# Nanobody replacements against a Paracoccus DUF6950 protein

The target is a DUF6950 domain-containing protein from Paracoccus.

Target sequence: MADRLGAFVEATASRPWDWATDNCTFWVADWALMRWGADFAARYRDRCRSEADAAALTAGGLVALVEPEIALPRKDAPAEGDIGVIEFRGRQVSAIWSGSHWLIRTPRGVAMVRARAIAIWGD

Starting nanobody, numbered sequentially along the chain: QVQLQESGGGSVQAGGSLTLSCAASGYTFKNRLIGWFRQAPGKENEGVAAIIMRIGAATYADSVKGRFTISRDNAKDTVYLRMNSLKPEDTAIYYCASNSPSSTRPYSFDYWGQGTQVTVSS

Computed backbone of the complex, before any changes:
């Protein structure tokens, strides 16, 4: 399992940021697709092309947007490779748990952060 | 009707190479996770490699890592498995499969090919 997350990060970390394809939430959804074969972002991928589109989609909160599409159990504590929504710099952000830190995709690449989890999902 | 078609199987001596192909008809691989699976006689089906078609990110079983490479051609809705340094233990029927576009269940591969035989002799 650790090799799969490491390989995923290596394959995706240098991809250019793009609100339509390579943003914080779609990056986590690509991981969920790789790990579980289920794409919780599927209905949104063609509806987001800009920062303004992302803001409109998440206006009611990121957890509210993604939770109905995630068929995985909600958890109190993460295990390596679990996904979540964290509070980071006053915003909700999608993230992957590395075993020690939350991983987030930013315009500059992948960052390791310590942050409060708002929601955690995994098997 | 959705069909996945494997090709490129055959017989080869240990240490040899083969490349398998999986092509879709009636279906597009865009945004899909496509996997290669194999089943040897008397053994359970096991995952070998998988690729996210949109981004090219791939994962491999430990037993094939470093020897097998999965790749894709999105324009042709085709996935390839290049198998190098083949061992007798790689002998199996190889299947390609796609995750279901509408399934909410994790680990759901609903579309499968018929399989192609790979035989590696000593």
């Amino acid at each position: 399992m650790a090799d799969r997350l490491g390989a995923f990060v290596e394959a995706t970390a240098s991809r250019p940021w793009d609100w339509a394809t390579d943003n914080c939430t779609f990056w986590v959804a690509d991981w969920a697709l790789m790990r579980w074969g289920a794409d919780f972002a599927a209905r949104y991928r063609d509806r987001c092309r800009s920062e303004a589109d992302a803001a409109a989609l998440t206006a009611g909160g990121l957890v509210a947007l993604v939770e109905p599409e995630i068929a995985l159990p909600r958890k109190d504590a993460p295990a390596e490779g679990d996904i979540g929504v964290i509070e980071f710099r006053g915003r909700q952000v999608s993230a992957i748990w590395s075993g020690s830190h939350w991983l987030i995709r930013t315009p500059r690449g992948v960052a390791m952060v310590r942050a409060r989890a708002i929601a955690i999902w995994g098997d | 009707q959705v069909q996945l078609q494997e090709s490129g199987g055959g017989s080869v001596q240990a240490g040899g190479s083969l490349t398998l192909s999986c092509a879709a008809s009636g279906y597009t691989f865009k945004n899909r996770l496509i996997g290669w699976f194999r089943q040897a006689p008397g053994k359970e089906n096991e995952g070998v490699a998988a690729i996210i078609m949109r981004i090219g990110a791939a994962t491999y079983a430990d037993s094939v890592k470093g020897r097998f490479t999965i790749s894709r051609d999105n324009a042709k809705d085709t996935v390839y498995l290049r198998m190098n340094s083949l061992k007798p233990e790689d002998t199996a029927i190889y299947y390609c499969a796609s995750n279901s576009p509408s399934s909410t269940r994790p680990y759901s591969f609903d579309y499968w090919g018929q399989g192609t035989q790979v035989t590696v002799s000593s």

All structures and binding changes here are predictions from a computer model, not experimental observations.

## I52N and N99T

The binder's I52, in CDR2, packs against target D30, L33 and M34, while its N99, in CDR3, hydrogen-bonds to the backbone of target G37. What happens with I52N and N99T together?

The mutant is predicted to bind far worse than the starting design. N52 hydrogen-bonds to the target's D30 backbone and keeps M34 but loses L33, and T99 merely rests against G37. A polar amide probably suits the hydrophobic L33–M34 patch poorly, though either replacement could be responsible.

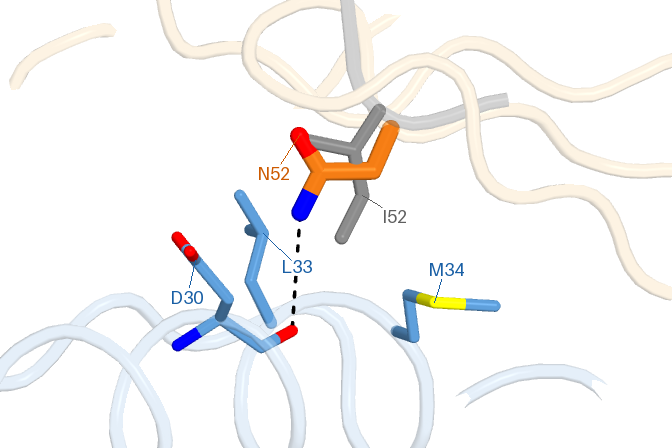
I52N beside target D30, L33 and M34, with the old side chain gray, the new one orange and target residues blue. Each close-up shows one of several predicted models, with close polar atoms joined by dashes; only those that persist from model to model count as bonds in the text.

## I52T and P106V

The binder's P106, in CDR3, lies against target W36 and L72. How does P106V fare when paired with I52T, at the position touching target D30, L33 and M34?

Predicted binding is greatly reduced. V106 keeps the proline's partners, whereas T52 retains only M34. The lost packing points toward position 52, but the pair does not isolate it.

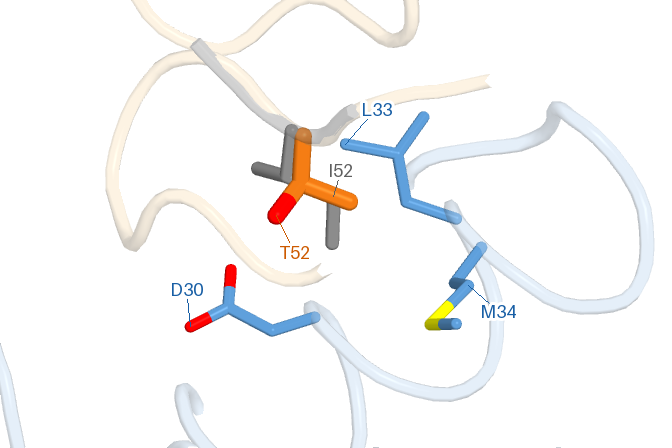
I52T with target D30, L33 and M34.

## I55L and T59Q

In the binder's CDR2, I55 packs against target R15 and D30, and T59 against target M34. What follows from I55L with T59Q?

This mutant is predicted to bind better and becomes the running best, so both replacements carry forward. L55 keeps the same partners, although binder I52 loses touch with target D30. Q59 still meets M34 and also reaches target R4, packing against it and hydrogen-bonding to its backbone. Glutamine's length and amide plausibly help, though this mutant cannot separate that from the leucine's effect.

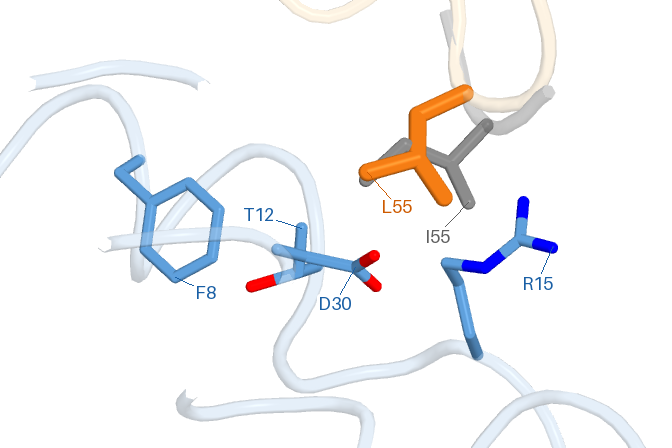
I55L among target F8, T12, R15 and D30.

## N31K and Q59W

The binder's N31, in CDR1, only grazes target L33 and D39, while Q59 engages target R4 and M34. What do N31K and Q59W do?

The result is a much poorer predicted binder than the running best. K31 forms a salt bridge with target D46, but W59 keeps only the packing against R4, giving up the backbone hydrogen bond and M34. The bulky ring may fit badly, although the lysine could also contribute.

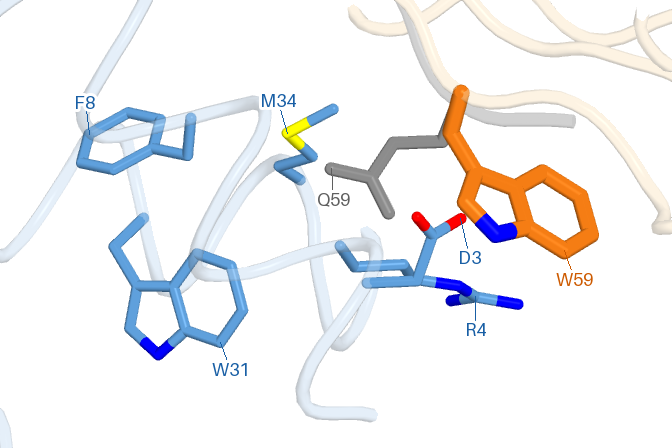
Q59W near target R4, F8, W31 and M34.

## L33F

The binder's L33, in CDR1, sits against the target's own L33 and M34. What is the effect of L33F?

It is predicted to impair binding severely. The mutant cannot be placed on the target with confidence, so its contacts are unknown. Both side chains are hydrophobic, which suggests that the rigid ring is the wrong size or shape for this spot.

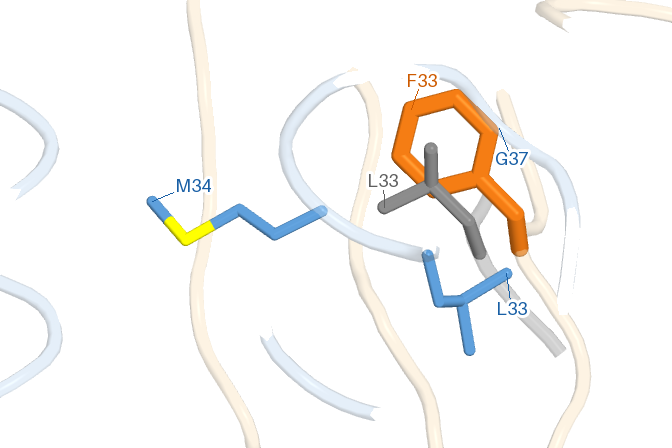
L33F next to target L33, M34 and G37.

## L55Y

The binder's L55 rests against target R15 and D30. How does L55Y compare?

It is far inferior to the running best by the score, and no reliable binding arrangement emerges. Tyrosine can pair well with charged residues, but here it may need more room than leucine's site offers.

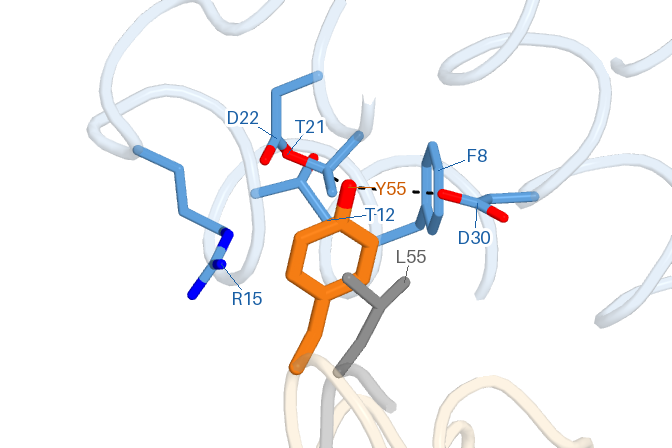
L55Y with target F8, R15, D22 and D30.

## I52V

In the running best, binder I52 touches target L33 and M34. What happens when I52V alone removes a methyl group?

Predicted binding is reduced. V52 reaches M34 but not target L33, as with asparagine and threonine. Binder L33 also loses M34 and Q59 loses R4, despite gains elsewhere such as a salt bridge from binder K30 to target D46. Valine is still hydrophobic, so isoleucine's reach seems to matter as well as its chemistry.

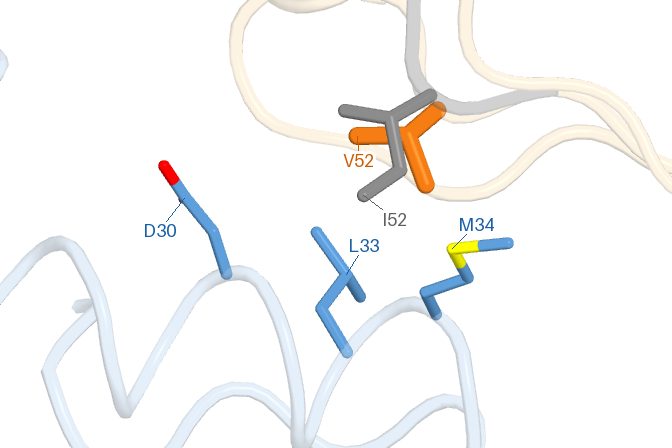
I52V beside target D30, L33 and M34.

## R32A

The binder's R32, in CDR1, makes only a glancing contact with target L33. What does R32A do?

The replacement is predicted to improve binding and joins the running best. A32 has no lasting target contact, but neighbouring N31 now packs against target R45. The benefit is probably indirect: removing a long, charged side chain may let the loop settle against the target.

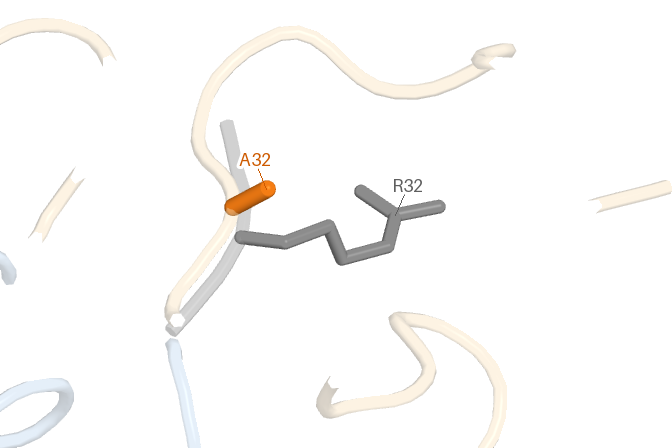
R32A, with no target residue close enough to be drawn.

## R105I

The binder's R105, in CDR3, brushes target W36 and A38. What comes of R105I?

Predicted binding is essentially unchanged, and R105 stays. I105 only skims target G37 and A38. Binder S103 gains a backbone hydrogen bond with target D39, and P106 trades target W36 for A71. Position 105 appears peripheral, with the nearby shifts roughly cancelling.

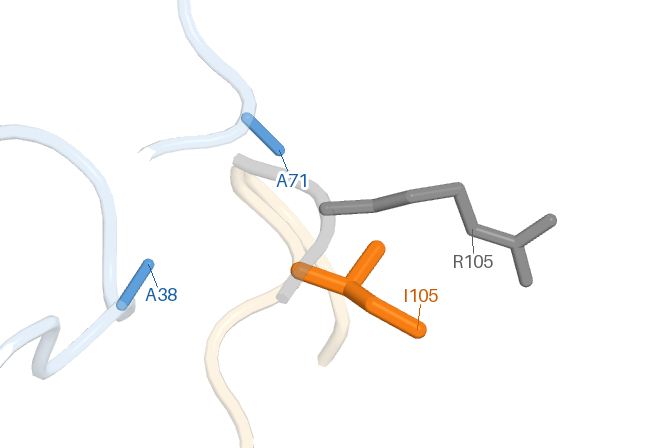
R105I near target A38 and A71.

## K30E and Y107R

The binder's K30 forms a salt bridge with target D46. Its Y107, in CDR3, packs against target W36, shares a backbone hydrogen bond with it and hydrogen-bonds to target D123. How do K30E and Y107R fare?

The mutant is predicted to bind worse. E30, now carrying the same charge as D46, holds no steady contact. R107 keeps the backbone bond and forms a salt bridge with D123, but loses the packing on W36. The new ion pair apparently cannot cover the losses, whose separate costs are unknown.

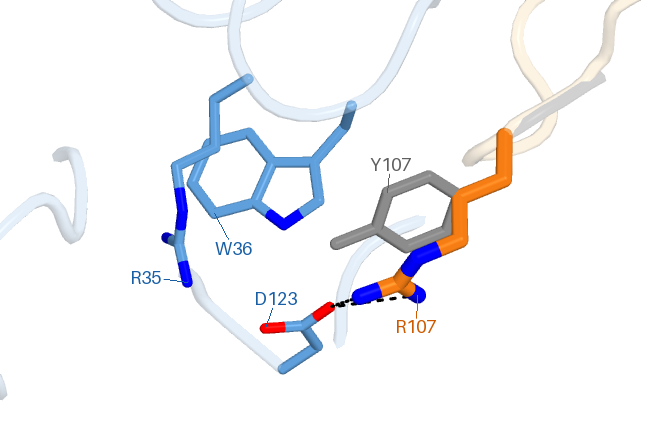
Y107R with target R35, W36 and D123.

## R54K and A58V

In CDR2, the binder's R54 forms salt bridges with target D22 and D30, close to the like charges of target R15 and R45. Binder A58 scarcely meets target M34. What is the outcome of R54K with A58V?

Predicted binding is sharply reduced, and the complex has no dependable arrangement. Lysine keeps the charge but may not span the aspartates as arginine's broad guanidinium group does. Alternatively, the branched valine may disturb the loop.

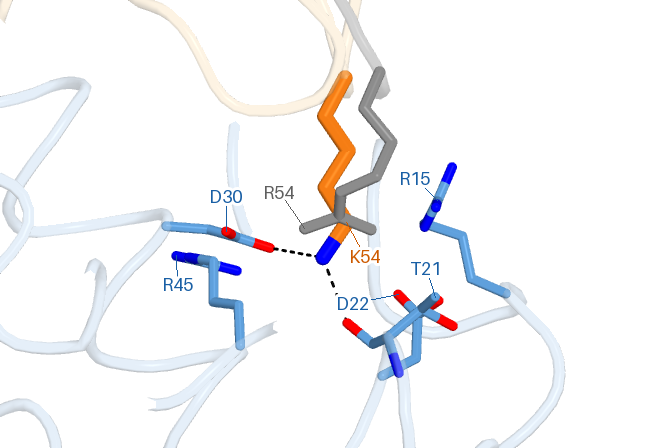
R54K among target R15, D22, D30 and R45.

## P106L

The binder's P106 contacts target W36 and L72. What does P106L change?

The mutant is about level with the running best by the score, so proline remains. L106 keeps these partners and adds target A71, while binder T104 meets target E69. The site seems to accept another hydrophobic side chain without rewarding the extra contact.

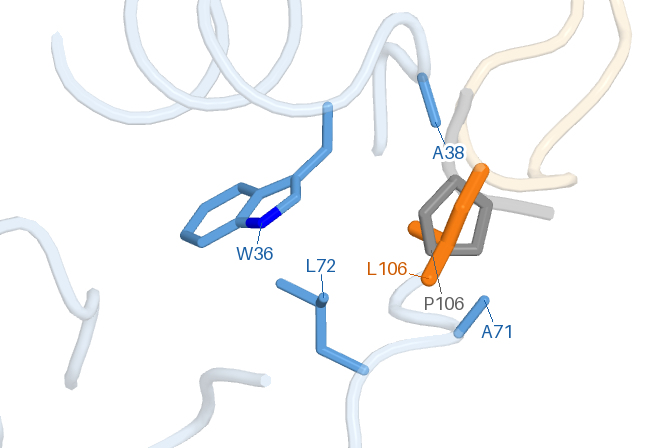
P106L beside target W36, A71 and L72.

## Q59T

The binder's Q59 packs against target R4 and M34 and hydrogen-bonds to the R4 backbone. What happens when Q59T restores the starting residue?

This is a poorer predicted binder. T59 still touches R4 and M34 but lacks the hydrogen bond. Binder L33 also loses target M34, and P106 shifts from target W36 to A71. This lone replacement shows that glutamine contributes, probably through the backbone bond that tryptophan also failed to make.

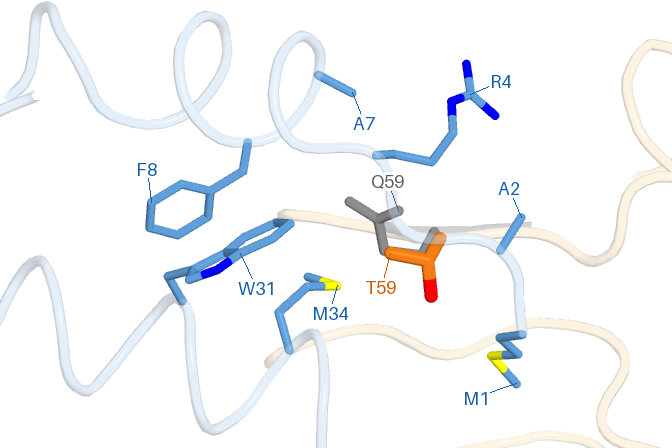
Q59T near target R4, F8, W31 and M34.

## L55P

The binder's L55 lies along target R15 and D30. What is the effect of L55P?

It is predicted to impair binding greatly. P55 keeps D30 but no longer reaches R15, and binder I52 regains contact with D30. Proline is short and restricts the backbone, so it may both remove packing and distort CDR2.

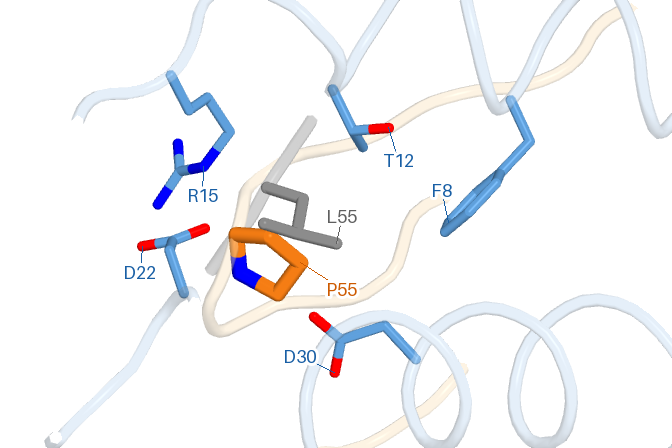
L55P with target F8, R15, D22 and D30.

## L55F and N99D

Binder L55 packs against target R15 and D30, while binder N99 now only lightly touches target L33 and G37. How does L55F with N99D perform?

The mutant is predicted to bind much worse, and its placement is too uncertain to give contacts. A poor fit for phenylalanine would echo the tyrosine result, but the new negative charge at 99 cannot be cleared.

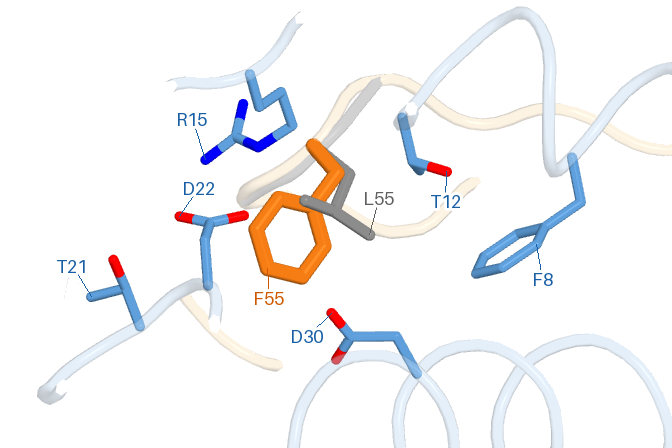
L55F laid onto the earlier design's pose, near target F8, R15, D22 and D30.

## N31T and L33M

In the running best, binder N31 hydrogen-bonds to target D30 and packs against target L33 and R45. Binder L33 meets target L33 and M34. What do N31T and L33M produce?

They give a far poorer predicted binder. T31 keeps R45 but loses target L33 and bonds to D39 instead of D30. M33 retains leucine's partners, while binder Q59 leaves R4 and bonds to the M34 backbone. The interface seems to shift, and either replacement could be the cause.

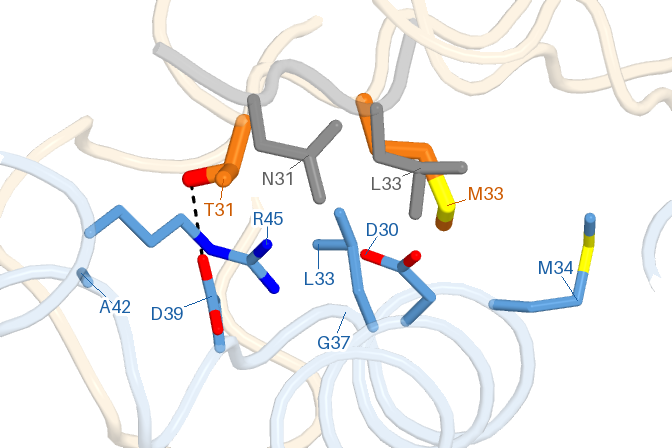
N31T and L33M with target D30, L33, M34, D39 and R45.

## N31Y and L55P

Binder N31 engages target D30, L33 and R45, and binder L55 touches target R15 and D30. What happens with N31Y and L55P?

Predicted binding is heavily reduced, with no trustworthy model of the complex. L55P was very costly alone, so this mutant says little about tyrosine at 31.

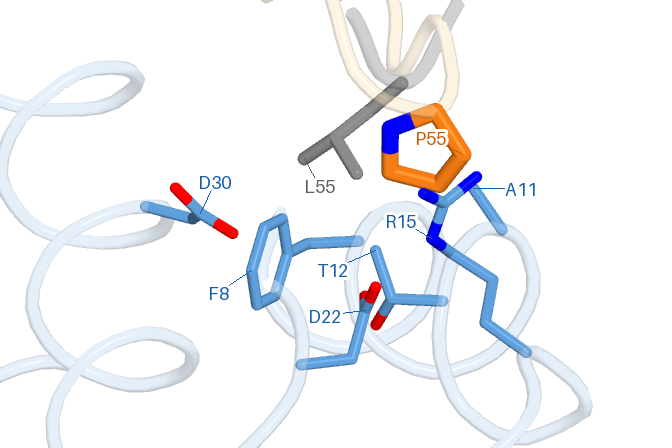
L55P laid onto the earlier design's pose, beside target R15, D22 and D30.

## N31S and A57L

The binder's A57, in CDR2, is just within reach of target F8, A11 and M34. How does A57L fare with N31S, at the position contacting target D30, L33 and R45?

The mutant is far inferior by the score. L57 packs against F8 and M34, while S31 abandons asparagine's partners for target D39. Binder L33 loses M34, and Q59 again swaps R4 for the M34 backbone. The leucine may crowd its neighbours, or serine may anchor CDR1 less well.

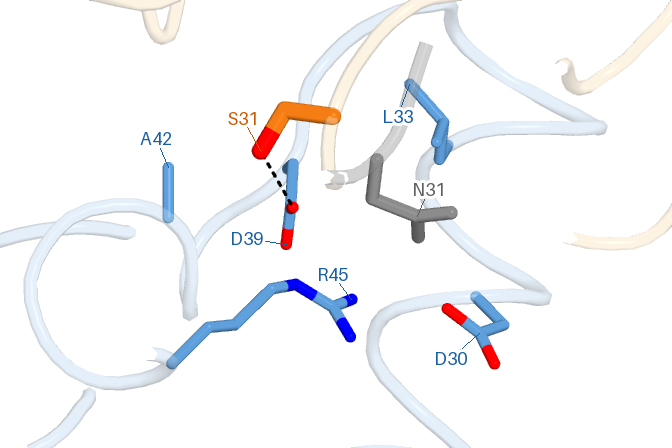
N31S near target D30, L33, D39 and R45.

## The best design

The best design carries R32A, I55L and T59Q. It is predicted to bind far better than the starting nanobody, and its interface is modelled with confidence.

Final sequence: QVQLQESGGGSVQAGGSLTLSCAASGYTFKNALIGWFRQAPGKENEGVAAIIMRLGAAQYADSVKGRFTISRDNAKDTVYLRMNSLKPEDTAIYYCASNSPSSTRPYSFDYWGQGTQVTVSS

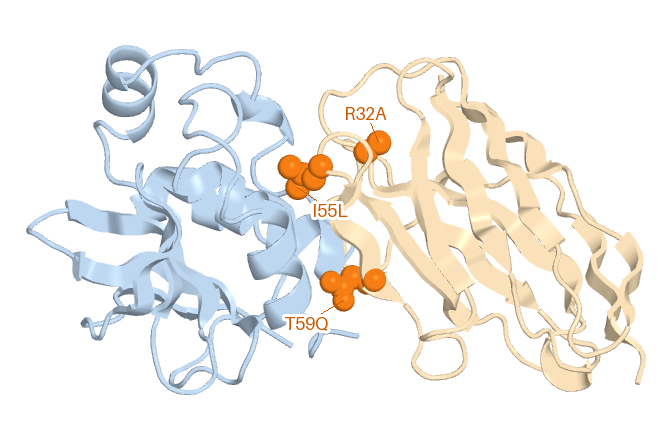
The whole final complex, with the target pale blue, the binder pale orange and side chains that differ from the start as orange spheres.

## What this target wants from a binder

The predictions favor closely fitted aliphatic side chains at the centre: binder L33 and I52 against target L33 and M34, and binder L55 against target R15 and D30. They also favor glutamine at binder position 59, which reaches the target's R4 backbone, and alanine over arginine at 32.

Around this centre, the best model pairs binder K30 with target D46, N31 with D30 and R45, R54 with D22 and D30, and Y107 with W36 and D123. These residues seem worth keeping, although each was replaced only alongside another. Binder positions 105 and 106 are more forgiving, accepting isoleucine and leucine respectively with no predicted gain.

The predictions argue against aromatic rings at binder positions 33 and 55, proline at 55, and shorter or polar side chains at 52. A new salt bridge or extra packing is no assurance of better predicted binding, especially when existing contacts are lost along the way.